# Fitting a minibinder to an HPt domain

The site on this HPt domain-containing protein from Desulfovibrionaceae poses a mixed chemical problem. Its helices expose hydrophobic side chains close to both acidic and basic ones, so a binder has to cover a greasy surface without stranding the neighbouring charges away from water.

Target sequence: MSEHSPDCIDIPRLRQRFDDDEALLAEIFEVFTKETPIRRASIEAALADGDLERLTGLAHSLKGVAATLLAEPLRQAAQTLEKAARAGDEPAVRAAVGPVLDLLERTMACLP

The starting design, a helical minibinder of 86 residues: PSLKELGEKLFEEAKKIMKEVTDEYKGAVFDLFFKVLSNVEDPFELDYLEDDNEETIEFLENLPPDIAKDFREEAIELLKEIVEAN

Computed backbone of the complex, before any changes:
């Protein structure tokens, strides 16, 4: 549960991090918005194929994106998926994918 | 130079490159912001550091030659110093 921010992104701190540069923030939000459906489809395909190496890379990339957005719940879910996939722990991977996909949608809804 | 100083330089350069690159590369520059932030603001993200920096260096080395040539070389140098300082 988020204790000091909206549900999914610490927007005030994000603005500070990028010097209140509205144009740059708009570029960052646009990248996230355009990439989210592709990321979701890629994660679902890698899971269906049992491709843990691909899942590791996808989760790693998403973890970086979420950290940049200060989307801590999404970052933690991506980290959990990354660690499970890197370890070859298929049951943990299957348990971790759902939260990642749910938080992707919820994080999209939090964009200003 | 400290990790903080190196990270701050790289972060400022990443903000510049984000405005210069084509849409195709904006996602990768976005990931670079994360690596910089991990090294500057939250060292408790230790499980990211070594592998992440090597991947970032490889990404920068494979950027097309016409994209931010000066930035690429400077970022690679800064990331290598961050790795060596750890």
């Amino acid at each position: 549960m988020s204790e000091h921010s909206p549900d999914c992104i610490d927007i005030p701190r994000l603005r500070q991090r990028f010097d209140d540069d509205e144009a740059l923030l708009a570029e960052i939000f646009e990248v996230f918005t355009k990439e989210t459906p592709i990321r979701r489809a890629s994660i679902e395909a890698a899971l269906a194929d049992g491709d843990l190496e691909r899942l590791t890379g996808l989760a790693h990339s998403l973890k970086g994106v979420a950290a940049t957005l200060l989307a801590e719940p999404l970052r933690q879910a991506a980290q959990t998926l990354e660690k499970a996939a890197r370890a070859g722990d298929e049951p943990a991977v299957r348990a971790a994918v759902g939260p990642v996909l749910d938080l992707l949608e919820r994080t999209m809804a939090c964009l200003p | 130079p400290s990790l903080k100083e190196l990270g701050e330089k790289l972060f400022e350069e990443a903000k510049k490159i984000m405005k210069e690159v084509t849409d195709e590369y904006k996602g990768a520059v976005f990931d670079l912001f994360f690596k910089v932030l991990s090294n500057v603001e939250d060292p408790f993200e230790l499980d990211y550091l070594e592998d992440d920096n090597e991947e970032t260096i490889e990404f920068l080395e494979n950027l097309p030659p016409d994209i931010a040539k000066d930035f690429r070389e400077e970022a690679i140098e800064l990331l290598k110093e961050i790795v060596e300082a750890n």

All structures and changes in binding here are computed, not measured. Each step mutates the parent, meaning the best design so far.

## Step 1: K15F and K35L

Do K15F and K35L favour predicted binding or disfavour it?

Result: They disfavour it. In the parent, Lys15 lies against target Phe18 and Leu24 and forms a salt bridge with Asp19, while binder Lys35 grazes target His60. Phenylalanine cannot keep that bridge, but the variant has no reliable pose to confirm a cause. The parent stays.

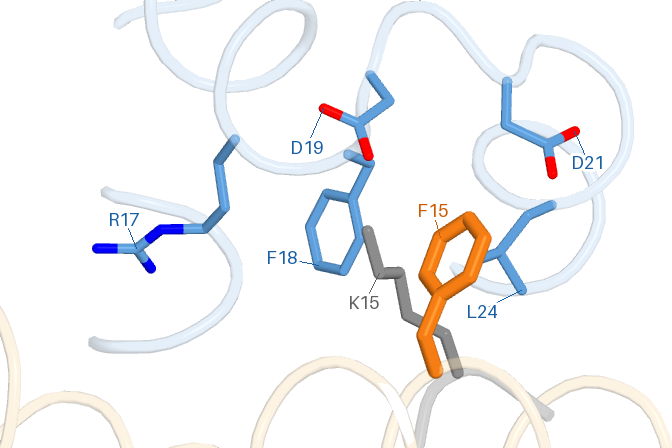
K15F, with the old side chain in gray, the new in orange, and target Arg17, Phe18, Asp19, Asp21 and Leu24 in blue. Throughout, dashed lines are the polar contacts of just the one model drawn; a bond that most other predictions lack is treated as absent in the text.

## Step 2: E45S and N53V

Is the E45S, N53V variant expected to bind the target worse?

Result: No, far better. Neither helix 3 position has a steady partner in the parent. Now the pose shifts: binder Ser45 hydrogen-bonds to target Lys63 and binder Asp42 forms a salt bridge with it, while binder Phe33 leaves target Phe18 and Thr68. Binder Val53 makes no lasting contact, though its contribution cannot be separated. Both mutations carry forward.

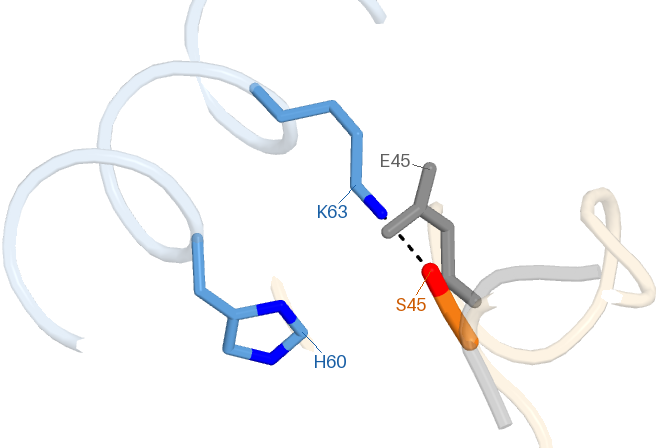
E45S near target His60 and Lys63, with the old binder laid onto the new pose.

## Step 3: K15R and F44I

What effect do K15R and F44I have on predicted affinity?

Result: It decreases sharply. Binder Arg15 keeps the bridge to target Asp19 and adds Asp21, but loses the packing against Phe18. Binder Phe44 rests on target Glu82 and Lys83, whereas isoleucine only brushes Gln79. Lost packing may outweigh the added charge pair. Neither mutation is kept.

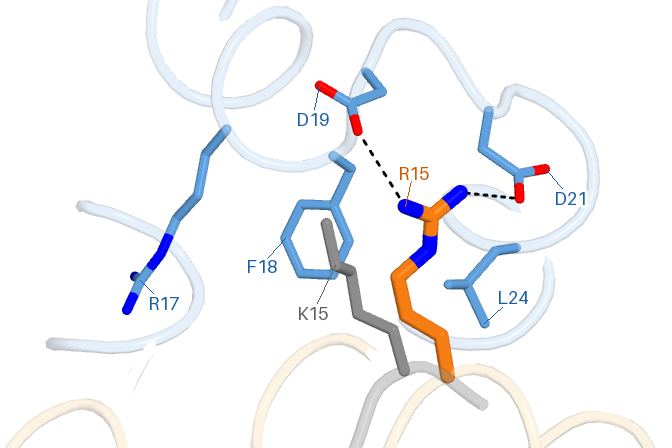
K15R beside target Phe18, Asp19, Asp21 and Leu24.

## Step 4: K15W and M18H

Do K15W and M18H favour or disfavour modelled binding?

Result: They strongly disfavour it. The parent's Lys15 pairs with target Asp19, and its Met18 touches target Ile28. Tryptophan replaces a charge with bulk, but the variant cannot be placed confidently, so its contacts are unknown. The parent stays.

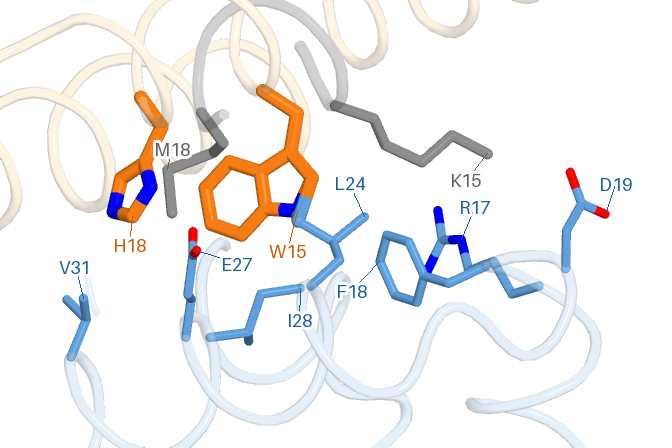
K15W and M18H near target Phe18, Asp19, Leu24 and Ile28.

## Step 5: F11Y and G27V

Is the F11Y, G27V variant predicted to bind worse?

Result: Yes, far worse. Binder Tyr11 retains phenylalanine's packing against target Arg17 and Phe18 and adds a hydrogen bond to the Arg17 backbone. Binder Val27 presses on target Val31 and Glu35, which glycine hardly reaches. These added contacts do not explain the loss. Both mutations are dropped.

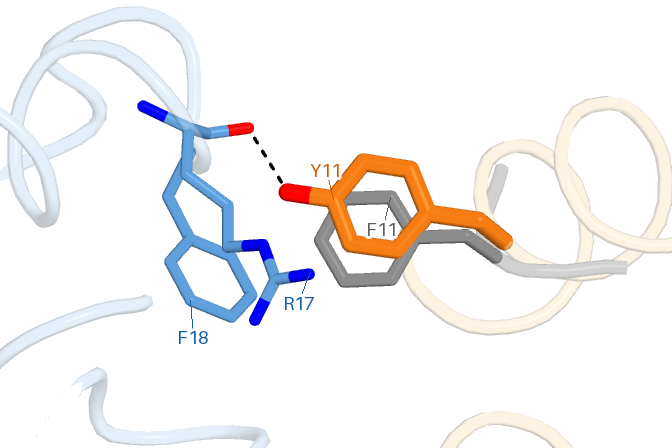
F11Y beside target Arg17 and Phe18.

## Step 6: F30M

How does F30M affect computed affinity?

Result: There is no discernible effect. In helix 2, binder Met30 keeps the ring's contacts with target Ile28 and Val31 but gives up Val65, which binder Phe34 now covers. An aromatic ring seems dispensable at position 30. The parent is retained.

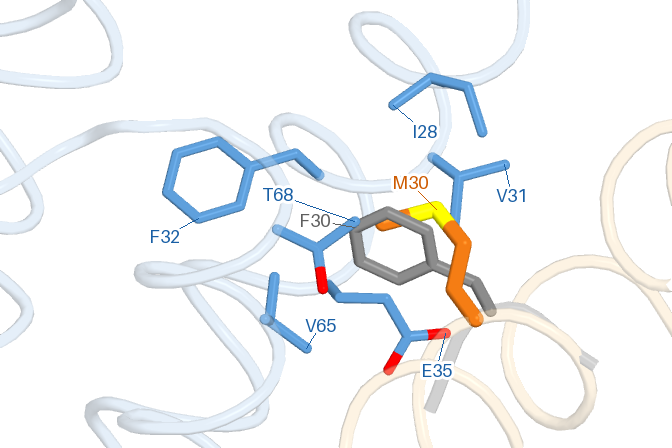
F30M among target Ile28, Val31, Phe32 and Val65.

## Step 7: E12H and Y48F

Do E12H and Y48F favour predicted binding or disfavour it?

Result: They strongly disfavour it. E12H removes a negative charge near target Asp19 and leaves no steady contact. Binder Phe48 still lies against target His60 but lacks the hydroxyl that bonds to Glu82. The bridge from binder Asp42 to target Lys63 and the packing of binder Phe44 also disappear, suggesting that disruption around helix 3 outweighs any relief of repulsion. The parent stays.

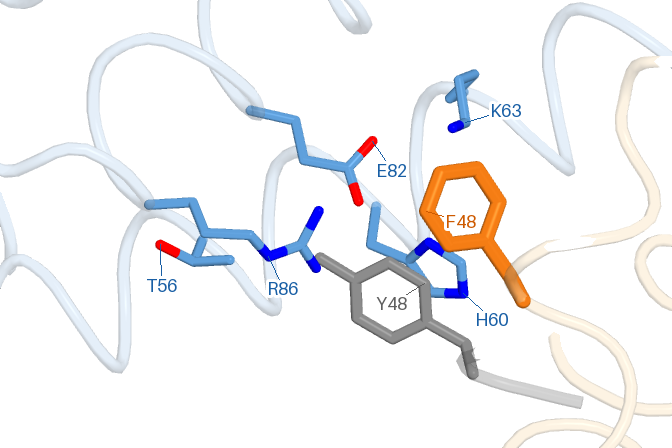
Y48F near target His60, Lys63, Glu82 and Arg86.

## Step 8: F11Q and M18Y

Is the F11Q, M18Y variant expected to bind worse?

Result: Yes, far worse. The parent's Phe11 covers target Arg17 and Phe18, and its Met18 meets target Ile28. Polar glutamine may replace the ring poorly, but with no trustworthy pose neither mutation can be singled out. Neither is kept.

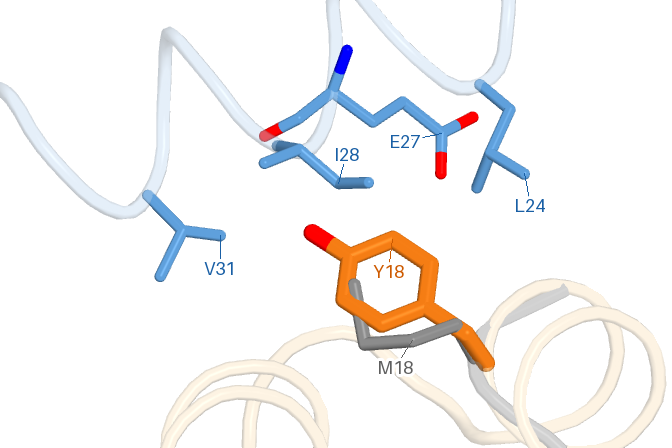
M18Y beside target Leu24, Glu27, Ile28 and Val31.

## Step 9: D42R

What does D42R do to predicted affinity?

Result: Affinity decreases sharply. Asp42, in a binder loop, pairs with target Lys63 and hydrogen-bonds to Gln79. Arginine instead pairs with target Glu72, close to the positive Arg75, and the hydrogen bonds from binder Ser45 and Tyr48 vanish. This lone mutation suggests that the aspartate supports a wider polar network. The parent stays.

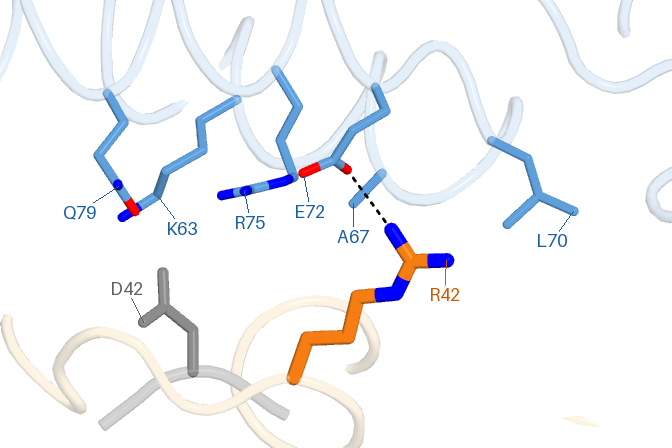
D42R among target Lys63, Glu72, Arg75 and Gln79.

## Step 10: K15I and D31Y

Do K15I and D31Y favour or disfavour computed binding?

Result: They heavily disfavour it. Binder Ile15 touches target Phe18 but loses Leu24 and the Asp19 bridge. Binder Tyr31 hydrogen-bonds to target Ser61 and meets Val65, replacing an aspartate that pairs with Arg39 near the like-charged Glu35. The lost salt bridges may matter more than the new contacts. Both mutations are dropped.

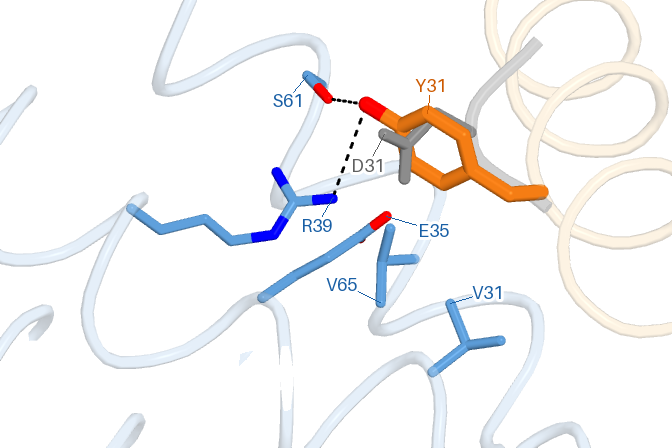
D31Y near target Glu35, Arg39, Ser61 and Val65.

## Step 11: N39D

Is the N39D variant predicted to bind worse?

Result: No, better. Binder Asn39 scarcely reaches target His60, whereas aspartate hydrogen-bonds to it, plausibly because a carboxylate is the stronger acceptor. Binder Phe30 also gains contact with target Phe32. N39D carries forward.

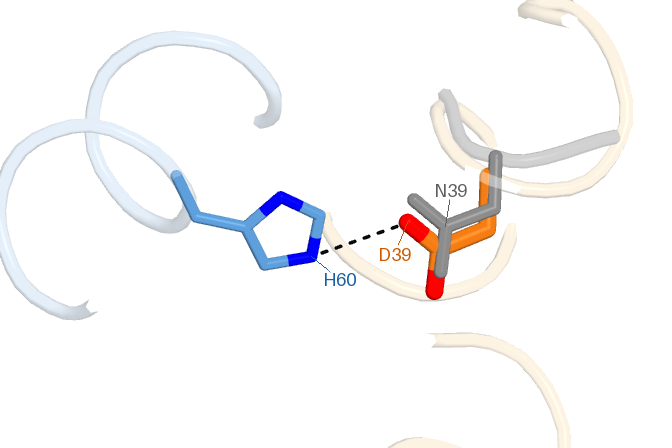
N39D beside target His60.

## Step 12: F30M and S38N

How do F30M and S38N affect modelled affinity?

Result: It increases. Binder Met30 keeps target Ile28 and Val31 but releases Phe32 and Val65, the latter passing to binder Phe34. Binder Asn38 extends serine's contact with target Gly64 to Ala67. Since F30M alone is neutral in an earlier parent, S38N is the likelier contributor. Both join the parent.

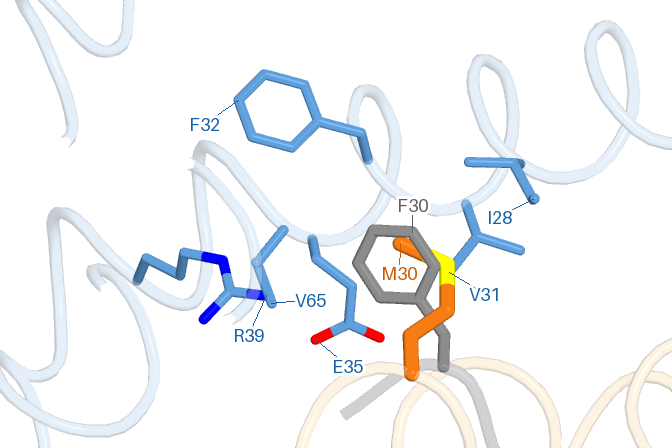
F30M among target Ile28, Val31, Phe32 and Val65.

## Step 13: M30S and D39S

Do M30S and D39S favour predicted binding or disfavour it?

Result: They strongly disfavour it. Binder Ser30 only skims target Val31 and Val65, where methionine nestles against Ile28 and Val31. Binder Ser39 keeps the hydrogen bond to target His60 but lacks the charge. Poorer hydrophobic coverage, the missing charge or both may be responsible. The parent stays.

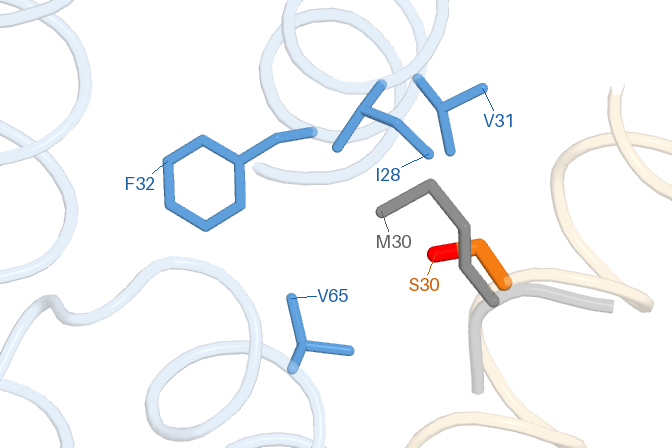
M30S near target Ile28, Val31, Phe32 and Val65.

## Step 14: M30W and Y48H

Is the M30W, Y48H variant expected to bind worse?

Result: Yes, far worse. Binder Trp30 adds target Val65, Thr68 and Leu69 to methionine's contacts, but binder Phe34 loses target Val65 and binder Asn38 loses target Ala67. Binder His48 hydrogen-bonds to target Glu82 and Arg86 without tyrosine's packing against them. Crowding by tryptophan and the smaller ring of histidine are both possible causes. Neither mutation is kept.

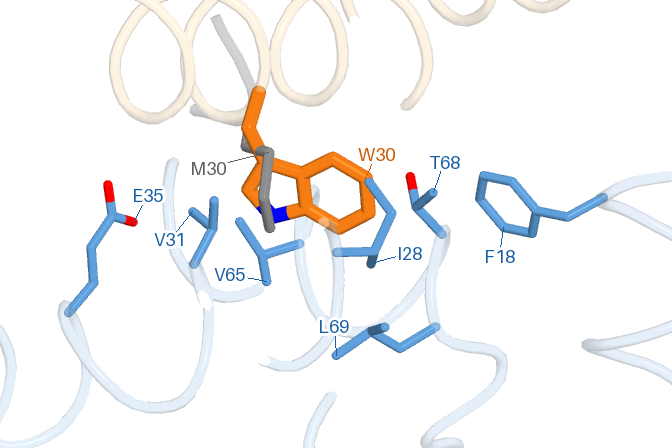
M30W among target Ile28, Val31, Val65, Thr68 and Leu69.

## Step 15: M18F and F44D

What effect do M18F and F44D have on predicted affinity?

Result: It increases. The parent's Met18 only grazes target Leu24, Glu27 and Ile28, whereas phenylalanine settles against these and Val31. F44D trades packing against target Glu82 and Lys83 for a salt bridge with Lys83, and binder Glu41 pairs with target Arg17. Fuller packing and charge matching may both help. Both mutations carry forward.

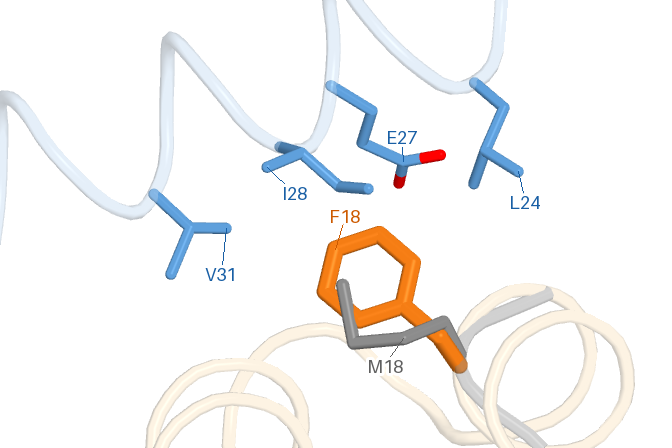
M18F beside target Leu24, Glu27, Ile28 and Val31.

## Step 16: K15T and F18A

Do K15T and F18A favour or disfavour modelled binding?

Result: They disfavour it. Binder Thr15 still touches target Phe18 and Leu24 but cannot form the Asp19 bridge. Binder Ala18 gives up the ring's packing and hardly reaches target Glu27. Either loss could account for the decline. The parent stays.

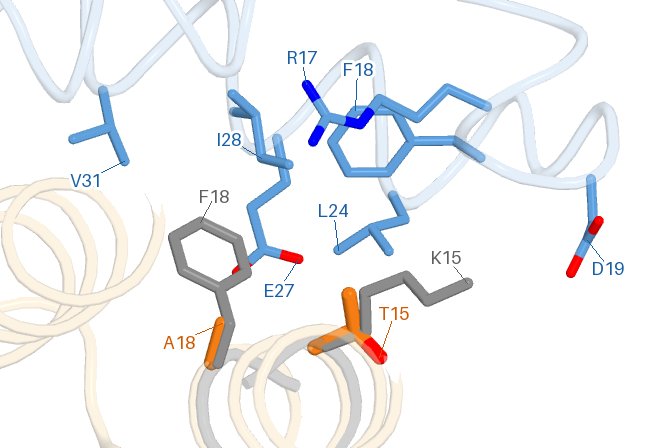
K15T and F18A near target Phe18, Asp19, Leu24 and Glu27.

## Step 17: F18H and A28E

Is the F18H, A28E variant predicted to bind worse?

Result: No, about equally. Binder His18 keeps target Leu24 and Ile28 and hydrogen-bonds to Glu27, perhaps offsetting the lost contact with Val31. Binder position 28 has no steady partner before or after. The parent is retained.

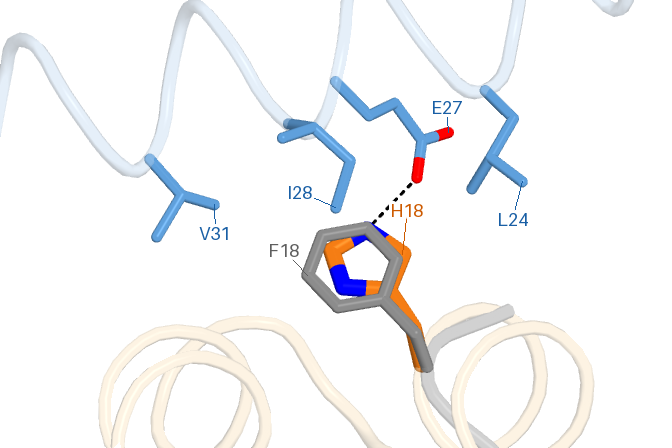
F18H beside target Leu24, Glu27, Ile28 and Val31.

## What this target wants from a binder

The best design overall comes from step 15. It carries M18F, F30M, S38N, N39D, F44D, E45S and N53V, has a confidently modelled interface, and is predicted to bind far better than the start.

Final sequence: PSLKELGEKLFEEAKKIFKEVTDEYKGAVMDLFFKVLNDVEDPDSLDYLEDDVEETIEFLENLPPDIAKDFREEAIELLKEIVEAN

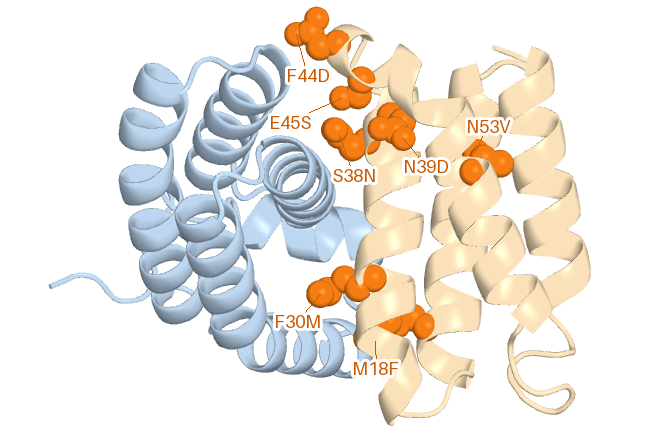
The final complex, with the target in pale blue, the binder in pale orange and side chains that differ from the start as orange spheres.

On the hydrophobic part of the site, the predictions favour binder Phe11 against target Arg17 and Phe18, and a ring at binder position 18, phenylalanine or apparently histidine, over target Leu24 and Ile28. Methionine or phenylalanine at binder position 30 works with Phe34 to cover target Val31 and Val65, while binder Asn38 fits over target Gly64 and Ala67.

Around that surface, they favour matched polar partners. Binder Lys15 pairs with target Asp19, and binder aspartates at 39, 42 and 44 face target His60, Lys63 and Lys83 respectively. The hydroxyls of binder Ser45 and Tyr48 suit target Lys63 and Glu82.

The predictions argue most directly against arginine at binder position 42. They also discourage replacing binder Phe11, Lys15 or Tyr48, shrinking position 18 to alanine, or putting serine or tryptophan at 30, although these warnings rest on paired mutations. Added contacts do not guarantee better predicted binding, particularly when existing packing or salt bridges are lost along the way.